User: What surface does this binder cover? The target is the protein component of ribonuclease P from Psychrobacter.

Target: MTDYCYPKAKRLLKPAEFKPVFNQPLFKVHQTHFMAFAYDSDHLQARLGMAITKKKIPTAVARNTIKRIIREQFRHTHAQLPALDVVFILKKSTKALSNEQMRQEISDILSKVISKQRRATAADVKHKDK

Starting binder: DDDDDEEFARDLFEVALDMYDEGENEIAPDLFVAAASFLKGDDPEEIEKKMFDWLKASGVDPEKYTERERMIKSVLRRLQ

A model of the two together, with the target as the first chain:
Amino acid sequence: MTDYCYPKAKRLLKPAEFKPVFNQPLFKVHQTHFMAFAYDSDHLQARLGMAITKKKIPTAVARNTIKRIIREQFRHTHAQLPALDVVFILKKSTKALSNEQMRQEISDILSKVISKQRRATAADVKHKDK
Amino acid sequence: DDDDDEEFARDLFEVALDMYDEGENEIAPDLFVAAASFLKGDDPEEIEKKMFDWLKASGVDPEKYTERERMIKSVLRRLQ
């Protein structure tokens, strides 16, 4: 599998950039195997972070497959994502899931992030500095 | 989601502990802080006790408890 369609350096978070996402998340969303944190950064486009541990997913091949699925789903929803930093965290082994089941769960998380942002923007209008 | 903050915090704690045990030192501390922050309604001593209990339930080698407990106390001071 290749990453031709997604520039690595411009859309992936470095480890230091995870800190504000975890410390001051705008949203937190989870499903059975994955969870995600979203942070409203100053950047003009959405950026992606991923945390997949060896204890949850022991082989590098399996971890790379999961990362590719996450990147693909993030790319497909990029135009609908606000300028958010999104970090996916694998909280349970996906060994029993097909790739399609993983795609579905990840897609559902991204849809919830988009929906939560739209609702929060409407709710925060009267409290916004501007 | 409207999920139980304690369940979310425990899931994060387990991932943070995985990362810490695997030698990841840049992200794991912040993930421990995030896990604790979902318990902000609890008394700080109760948060500490919950995390110590989760540590003991995690299957970490008991000889590592003192070091891990020290790390958890350090993380919790960041919320003060």
């Amino acid at each position: 599998m290749t990453d031709y369609c997604y520039p690595k350096a411009k859309r992936l978070l470095k480890p230091a950039e995870f800190k504000p996402v975890f410390n001051q998340p705008l949203f937190k969303v989870h499903q059975t195997h994955f969870m995600a944190f979203a942070y409203d950064s100053d950047h003009l486009q959405a950026r992606l972070g991923m945390a997949i541990t060896k204890k949850k997913i022991p082989t590098a091949v399996a971890r790379n497959t999961i990362k590719r699925i996450i990147r693909e789903q993030f790319r497909h929803t990029h135009a609908q994502l606000p300028a958010l930093d999104v970090v996916f965290i694998l909280k349970k082994s996906t060994k029993a899931l097909s790739n399609e089941q993983m795609r579905q769960e990840i897609s559902d998380i991204l849809s919830k992030v988009i929906s939560k942002q739209r609702r929060a923007t409407a709710a925060d209008v009267k409290h916004k500095d501007k | 989601d409207d999920d139980d903050d304690e369940e979310f915090a425990r899931d994060l704690f387990e991932v943070a502990l995985d990362m810490y045990d695997e030698g990841e030192n840049e992200i794991a501390p912040d993930l421990f802080v995030a896990a604790a922050s979902f318990l902000k309604g609890d008394d700080p001593e109760e948060i500490e006790k919950k995390m110590f209990d989760w540590l003991k339930a995690s299957g970490v080698d008991p000889e590592k408890y003192t070091e891990r407990e020290r790390m958890i106390k350090s993380v919790l001071r960041r919320l003060q």

Reply: It covers a strand face carrying the target's Met35, Phe37 and Ile89, a helix bearing Phe18 and Phe22, and a lysine-rich loop from Ile52 to Lys56. The binder's first two helices make most of the contacts. Every structure and outcome here is computed, and none is measured.

User: Call the best design so far the parent. If it acquires lysine in place of Glu14 and tyrosine in place of Asp18, which way does binding move?

Reply: Sharply downward, by prediction. The parent's Asp18 hydrogen-bonds to the target's Thr53 and forms a salt bridge with Lys56, which Glu14 grazes. The variant cannot be placed reliably, but losing two acids beside a basic loop is a plausible cause.

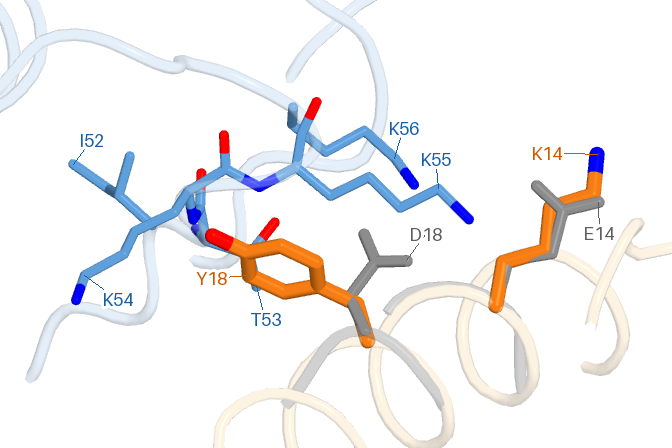
Tyr18 and Lys14 overlaid on the parent's pose near the target's Ile52 to Lys56, with old side chains gray, new ones orange and target residues blue. These views use one predicted model apiece and draw its polar contacts as dashes; the text follows the consensus of the predictions, so the two can differ.

User: Do isoleucine in place of Leu12 and phenylalanine in place of Glu22 make the binder stick better?

Reply: No, predicted binding is worse. Ile12 still meets the target's Met35 and Phe37. Phe22 lies against the target's Lys54 and Lys55 but cannot hydrogen-bond to their backbone as Glu22 does, and the binder's Asp18 loses its bond to Thr53. New contacts nearby apparently fail to compensate.

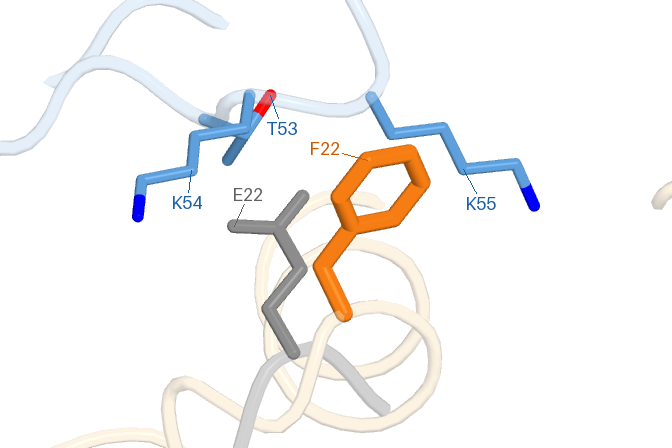
Phenylalanine in place of Glu22, beside the target's Thr53, Lys54 and Lys55.

User: Do asparagine in place of Asp18 and proline in place of Glu22 strengthen the hold?

Reply: No, modelled binding gets much weaker. Asn18 keeps only a contact with the target's Lys55, and Pro22 makes no lasting contact. Both acids lose their polar links to the loop, and proline may also disturb the helix.

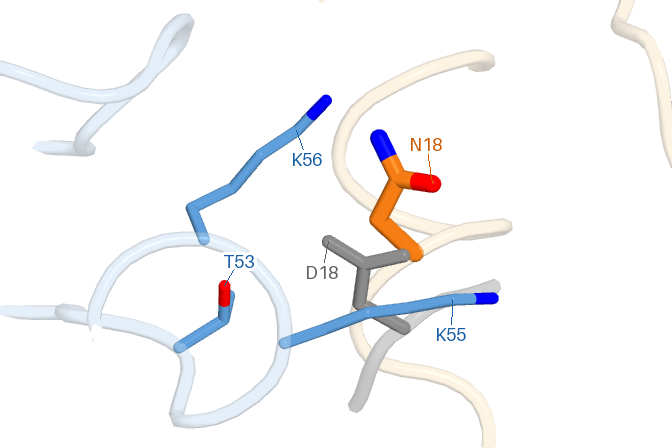
Asparagine in place of Asp18, near the target's Thr53, Lys55 and Lys56.

User: Say whether methionine in place of both Ile27 and Leu31 hurts or helps.

Reply: It helps, in the prediction, and this becomes the parent. Met31 rests on the target's Phe22 as leucine does, while Met27 keeps Phe18 from isoleucine's contacts with Pro15, Phe18 and Phe22. Flexible methionines may fit these rings better, but the contacts do not explain the gain or single out either swap.

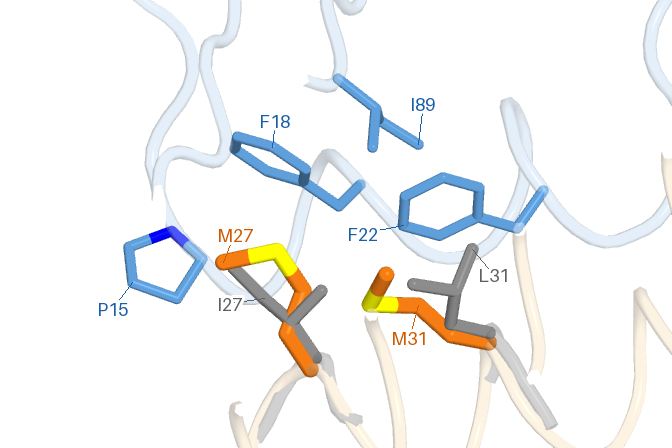
Methionines in place of Ile27 and Leu31, with the target's Pro15, Phe18, Phe22 and Ile89.

User: Would leucine in place of Glu7 and isoleucine in place of Val15 help or hurt?

Reply: Neither, really, as computed, so the parent stays. Leu7 gives up a salt bridge to the target's Lys91, while Ile15 keeps Ile89 and Lys91 and also reaches Lys56. The binder's Glu14 gains a bridge to Lys56, so losses and gains may cancel.

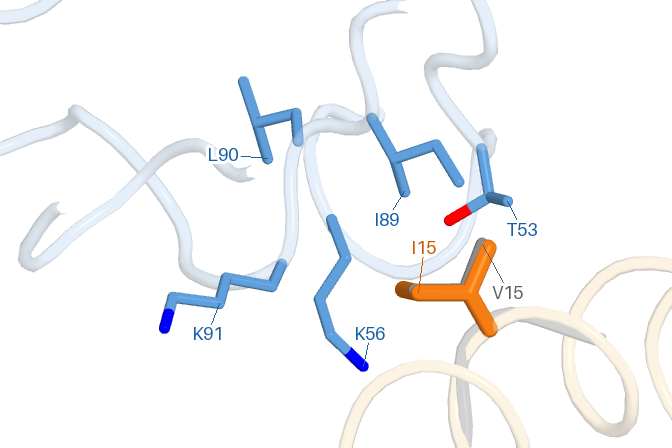
Isoleucine in place of Val15, near the target's Lys56, Ile89 and Lys91.

User: Where does a variant with tryptophan in place of Phe8 and isoleucine in place of Glu26 land?

Reply: On par with the parent, by prediction, and it is not kept. Trp8 covers the same target residues as phenylalanine: Lys28, Val29, His30, Met35 and Phe37. Ile26 meets the target's Pro15 as glutamate does. The larger ring seems to fit without adding anything.

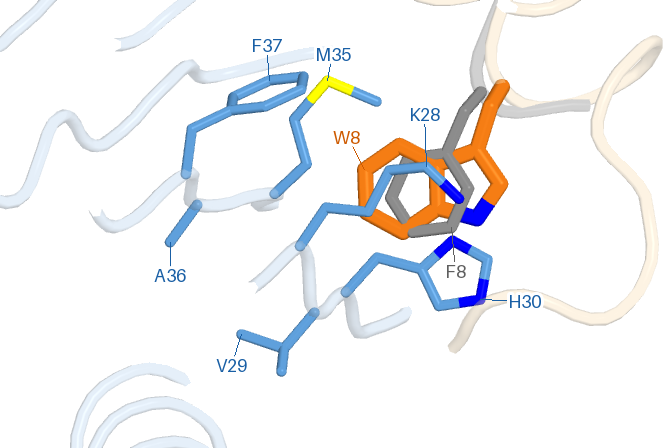
Tryptophan in place of Phe8, against the target's Lys28, His30, Met35 and Phe37.

User: Suppose the parent gets lysine in place of Glu22 and phenylalanine in place of Ala34. Which way does binding go?

Reply: Far downward, most likely, and no dependable complex emerges. Lysine would bring positive charge to the target's Lys54 and Lys55, where Glu22 bonds to the backbone. A ring might also crowd the target's Phe22, which Ala34 already touches.

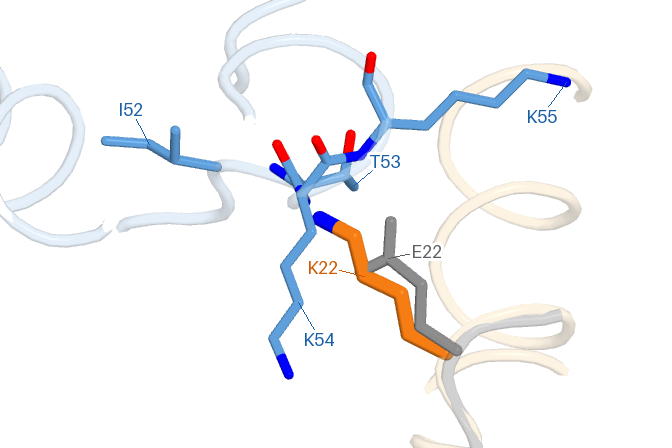
Lysine in place of Glu22, overlaid on the parent's pose by the target's Ile52 to Lys55.

User: Does binding improve with tyrosine in place of Met19 and arginine in place of Ser37?

Reply: Yes, predicted binding improves, and both swaps join the parent. Met19 only brushes the target's Ala51 and Thr53, whereas Tyr19 sits against both and hydrogen-bonds to the Ile52 backbone. Arg37 just grazes the target's Asn23, where serine has no stable contact. Tyrosine looks the likelier contributor, though it is not tested alone.

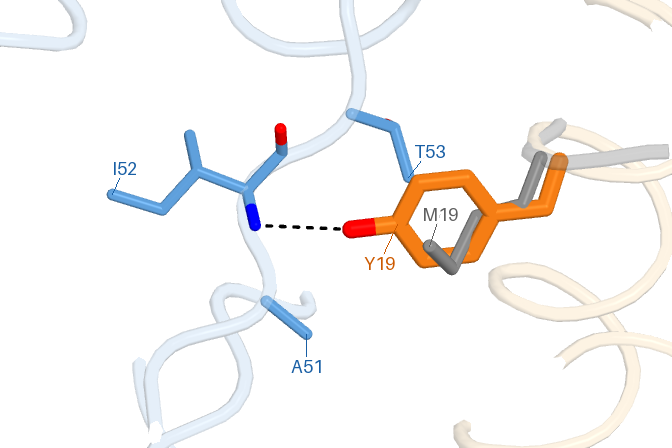
Tyrosine in place of Met19, beside the target's Ala51, Ile52 and Thr53.

User: Is the hold stronger with glutamate in place of Asp18 and threonine in place of Val33?

Reply: No, computed binding stays roughly level, and the parent stands. Glu18 preserves the hydrogen bond to the target's Thr53 and the salt bridge to Lys56, so either acid seems to serve. The binder's position 33 stays off the interface.

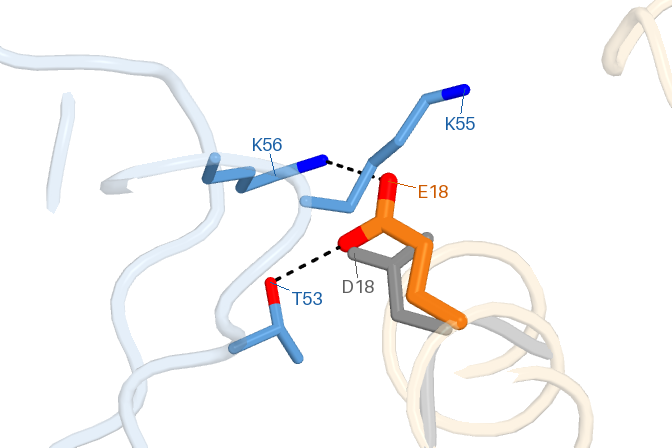
Glutamate in place of Asp18, with the target's Thr53, Lys55 and Lys56.

User: Tell me whether glutamate in place of both Phe8 and Asp18 hurts or helps.

Reply: It hurts, the prediction says. Glu18 keeps its loop bonds and is tolerated in the previous round, which points to position 8. Glu8 retains the target's His30 and Met35 and bridges to Lys91, but leaves Lys28, Val29 and Phe37, while the binder's Glu7 loses its own Lys91 bridge. Charge seems a poor substitute for a ring's broad coverage.

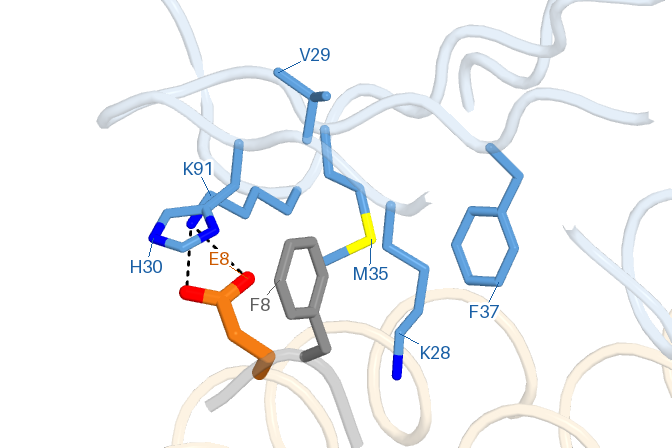
Glutamate in place of Phe8, near the target's His30, Met35, Phe37 and Lys91.

User: Would methionine in place of Glu69 and glutamate in place of Arg78 help or hurt?

Reply: Neither, in the model, and they are not kept. Both positions lie on the binder's fourth helix and make no consistent target contact before or after.

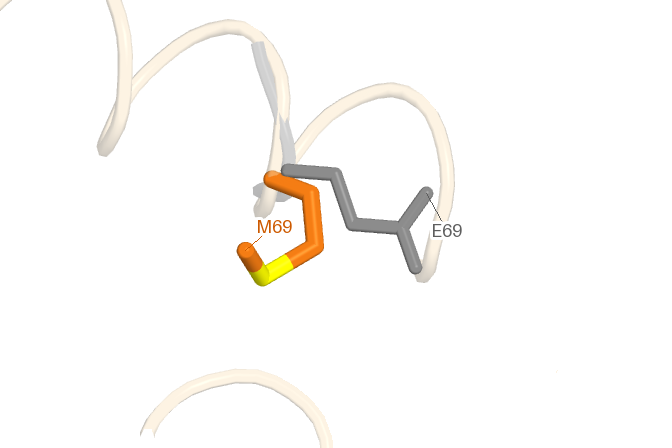
Methionine in place of Glu69, with no target residue close enough to draw.

User: Where do isoleucine in place of Asp4 and tryptophan in place of Asp18 leave the design?

Reply: Far below the parent, by prediction, with no trustworthy placement. Asp4 only skims the target's His30, so the likelier cause is a bulky, uncharged ring displacing Asp18's bonds to Thr53 and Lys56.

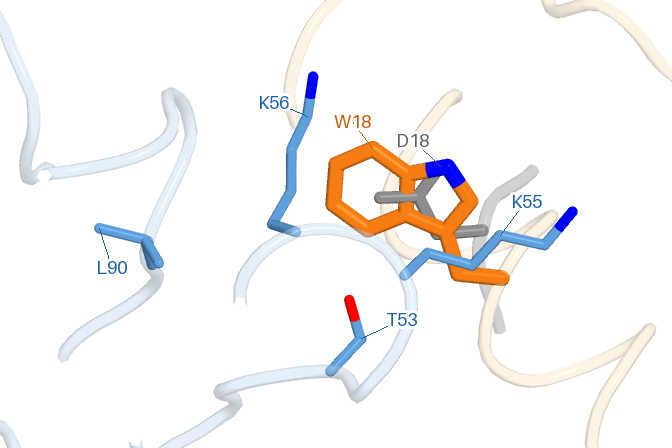
Tryptophan in place of Asp18, near the target's Thr53, Lys55 and Lys56.

User: Imagine tyrosine in place of Val15 and glycine in place of Asp18. Where does binding head?

Reply: Steeply downward, most likely, and the binding position is uncertain. Glycine has no side chain to bond with the target's Thr53 or Lys56, and tyrosine may be too large where valine meets Ile89.

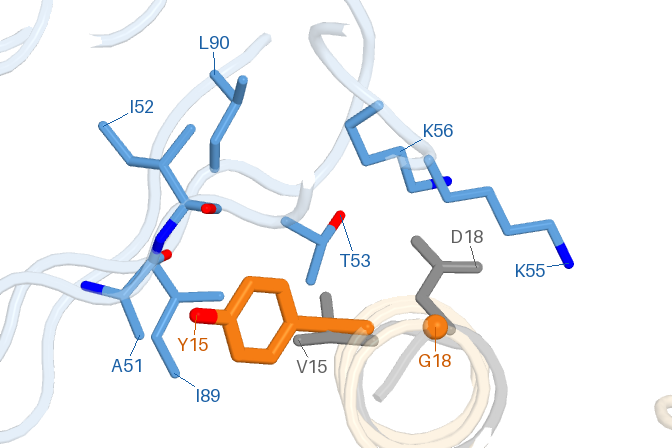
Tyrosine in place of Val15 and glycine in place of Asp18, near the target's Thr53, Lys56 and Ile89.

User: Does the binder stick better with glutamate in place of Asp11 and aspartate in place of Glu22?

Reply: No, it is expected to bind worse. Glu11 keeps the salt bridge to the target's Lys91 but loses Met35. The shorter Asp22 hardly reaches Lys54 and Lys55 and misses their backbone bonds, which suggests that length matters there as well as charge.

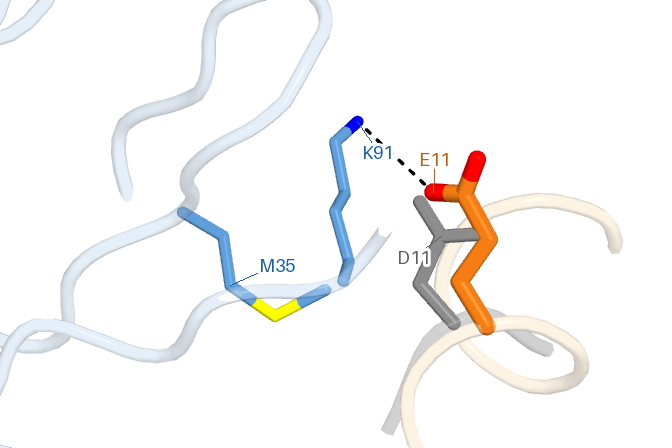
Glutamate in place of Asp11, beside the target's Met35 and Lys91.

User: Do leucine in place of Tyr19 and tryptophan in place of Met31 tighten the grip?

Reply: No, predicted binding gets much weaker. Leu19 keeps the target's Thr53 but loses Ala51 and the Ile52 hydrogen bond. Trp31 spreads beyond the target's Phe22 to Phe18, Ala51 and Ile89, yet the binder's Val15, Glu26 and Met27 all lose contacts. The big ring may be prying its neighbours away.

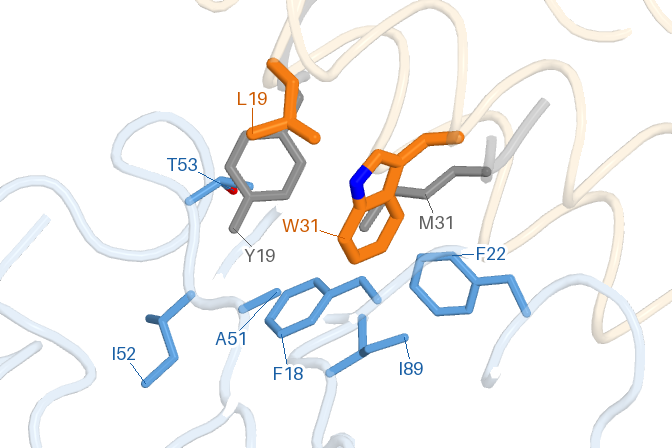
Tryptophan in place of Met31 and leucine in place of Tyr19, with the target's Phe18, Phe22, Ala51, Thr53 and Ile89.

User: Say whether isoleucine in place of Asp18 and glutamine in place of Glu22 hurt or help.

Reply: They hurt badly, as modelled. Ile18 lies along the target's Thr53, Lys55 and Lys56 without a hydrogen bond or salt bridge, and Gln22 merely brushes Lys55. The binder's Tyr19 also loses its backbone bond. Touching this loop is apparently not enough.

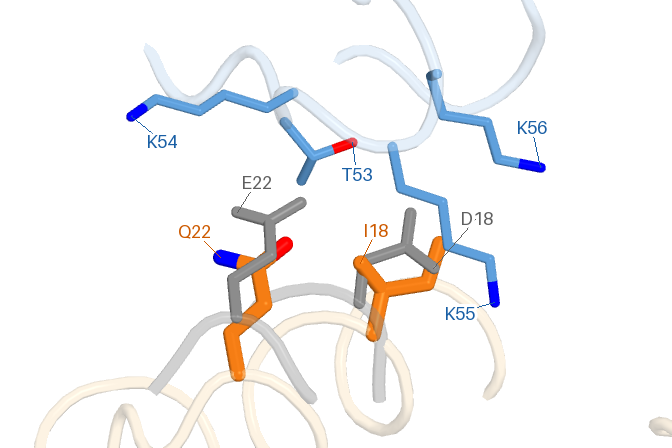
Isoleucine in place of Asp18 and glutamine in place of Glu22, along the target's Thr53 to Lys56.

User: Would aspartate in place of Glu7 and methionine in place of Glu22 help or hurt?

Reply: Hurt, and by a large predicted margin. Asp7 loses the target's His30 and Lys91. Met22 touches Lys54 and Lys55 without bonding to their backbone, and the binder's Asp18 loses its Thr53 hydrogen bond, hinting that the two acids support each other.

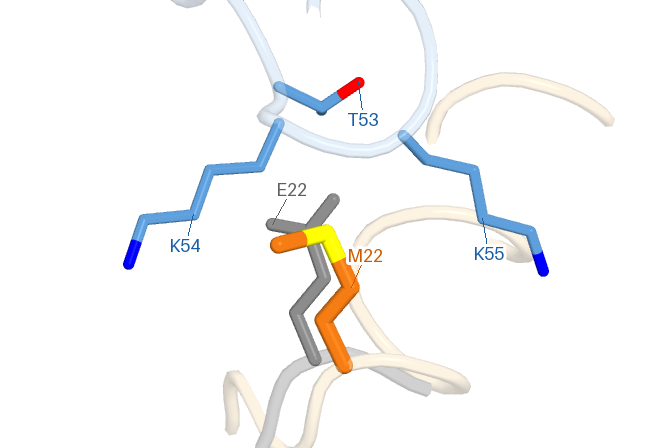
Methionine in place of Glu22, beside the target's Thr53, Lys54 and Lys55.

User: Where does a variant with alanine in place of Val15 and isoleucine in place of Glu22 land?

Reply: Far below the parent, as computed. The smaller Ala15 scarcely reaches the target's Ile89, and Ile22 only skims Lys54 and Lys55, with no backbone bonds. The binder's Asp18 again loses its bond to Thr53.

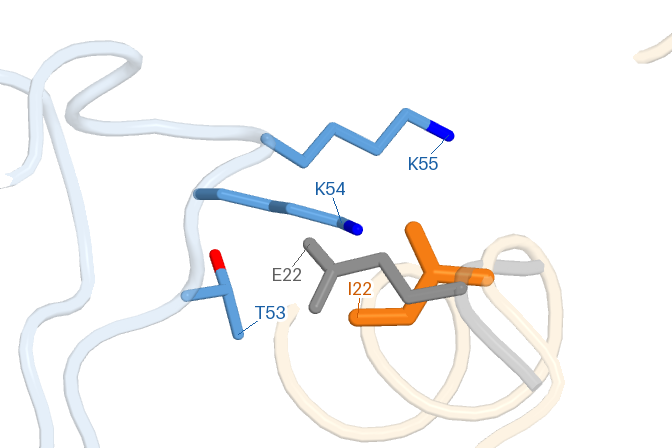
Isoleucine in place of Glu22, near the target's Thr53, Lys54 and Lys55.

User: If the parent acquires asparagine in place of Glu14 and glutamate in place of Tyr19, which way does binding move?

Reply: Downward, most likely. Asn14 grazes the target's Lys56 much as glutamate does. Glu19 keeps Thr53 but loses Ala51 and the Ile52 hydrogen bond, as leucine does, suggesting that this spot suits tyrosine's ring and hydroxyl.

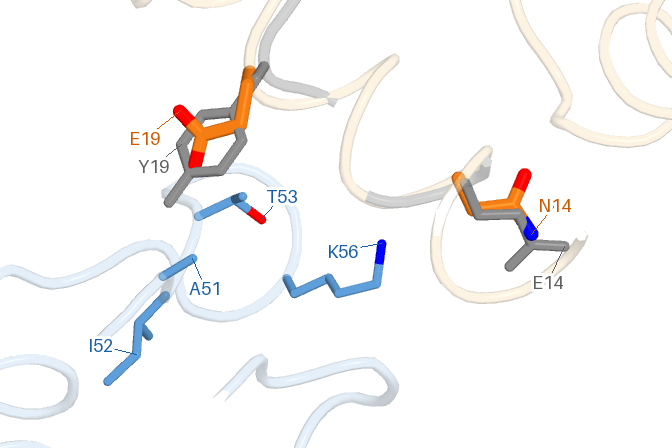
Glutamate in place of Tyr19 and asparagine in place of Glu14, with the target's Ala51, Ile52, Thr53 and Lys56.

User: Which design comes out best overall?

Reply: The one from round eight, carrying Tyr19, Met27, Met31 and Arg37. It is predicted to bind far better than the start, with a confidently modelled interface.

Final binder: DDDDDEEFARDLFEVALDYYDEGENEMAPDMFVAAARFLKGDDPEEIEKKMFDWLKASGVDPEKYTERERMIKSVLRRLQ

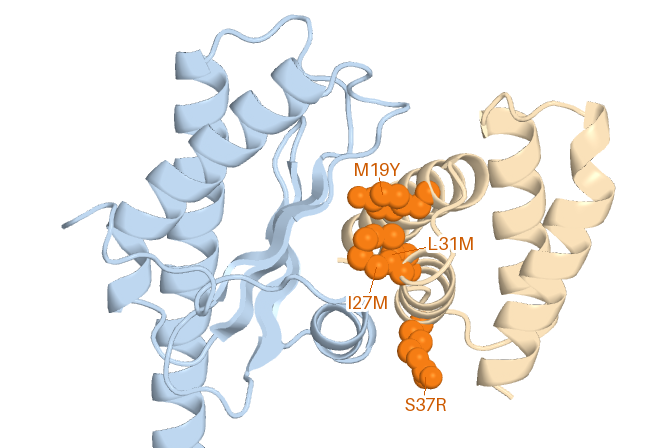
The final complex, with the target pale blue, the binder pale orange and the changed side chains as orange spheres.

User: So what does this target want from a binder?

Reply: The predictions favor two acids against the target's lysine-rich loop: aspartate or glutamate at binder position 18 for Thr53 and Lys56, and glutamate at 22 for the Lys54 and Lys55 backbone. Between them, tyrosine at 19 reaches the Ile52 backbone.

On the target's strands, they favor an aromatic ring at binder position 8 and medium hydrophobic side chains at 12 and 15, with Asp11 pairing with the target's Lys91. Methionines at binder positions 27 and 31 suit the target's Phe18 and Phe22.

Since the swaps come in pairs, individual blame is an inference. Still, the predictions argue against removing the acid at binder position 18, replacing Glu22 or Tyr19, or putting a charge at 8, and less clearly against large rings at 15, 31 or 34.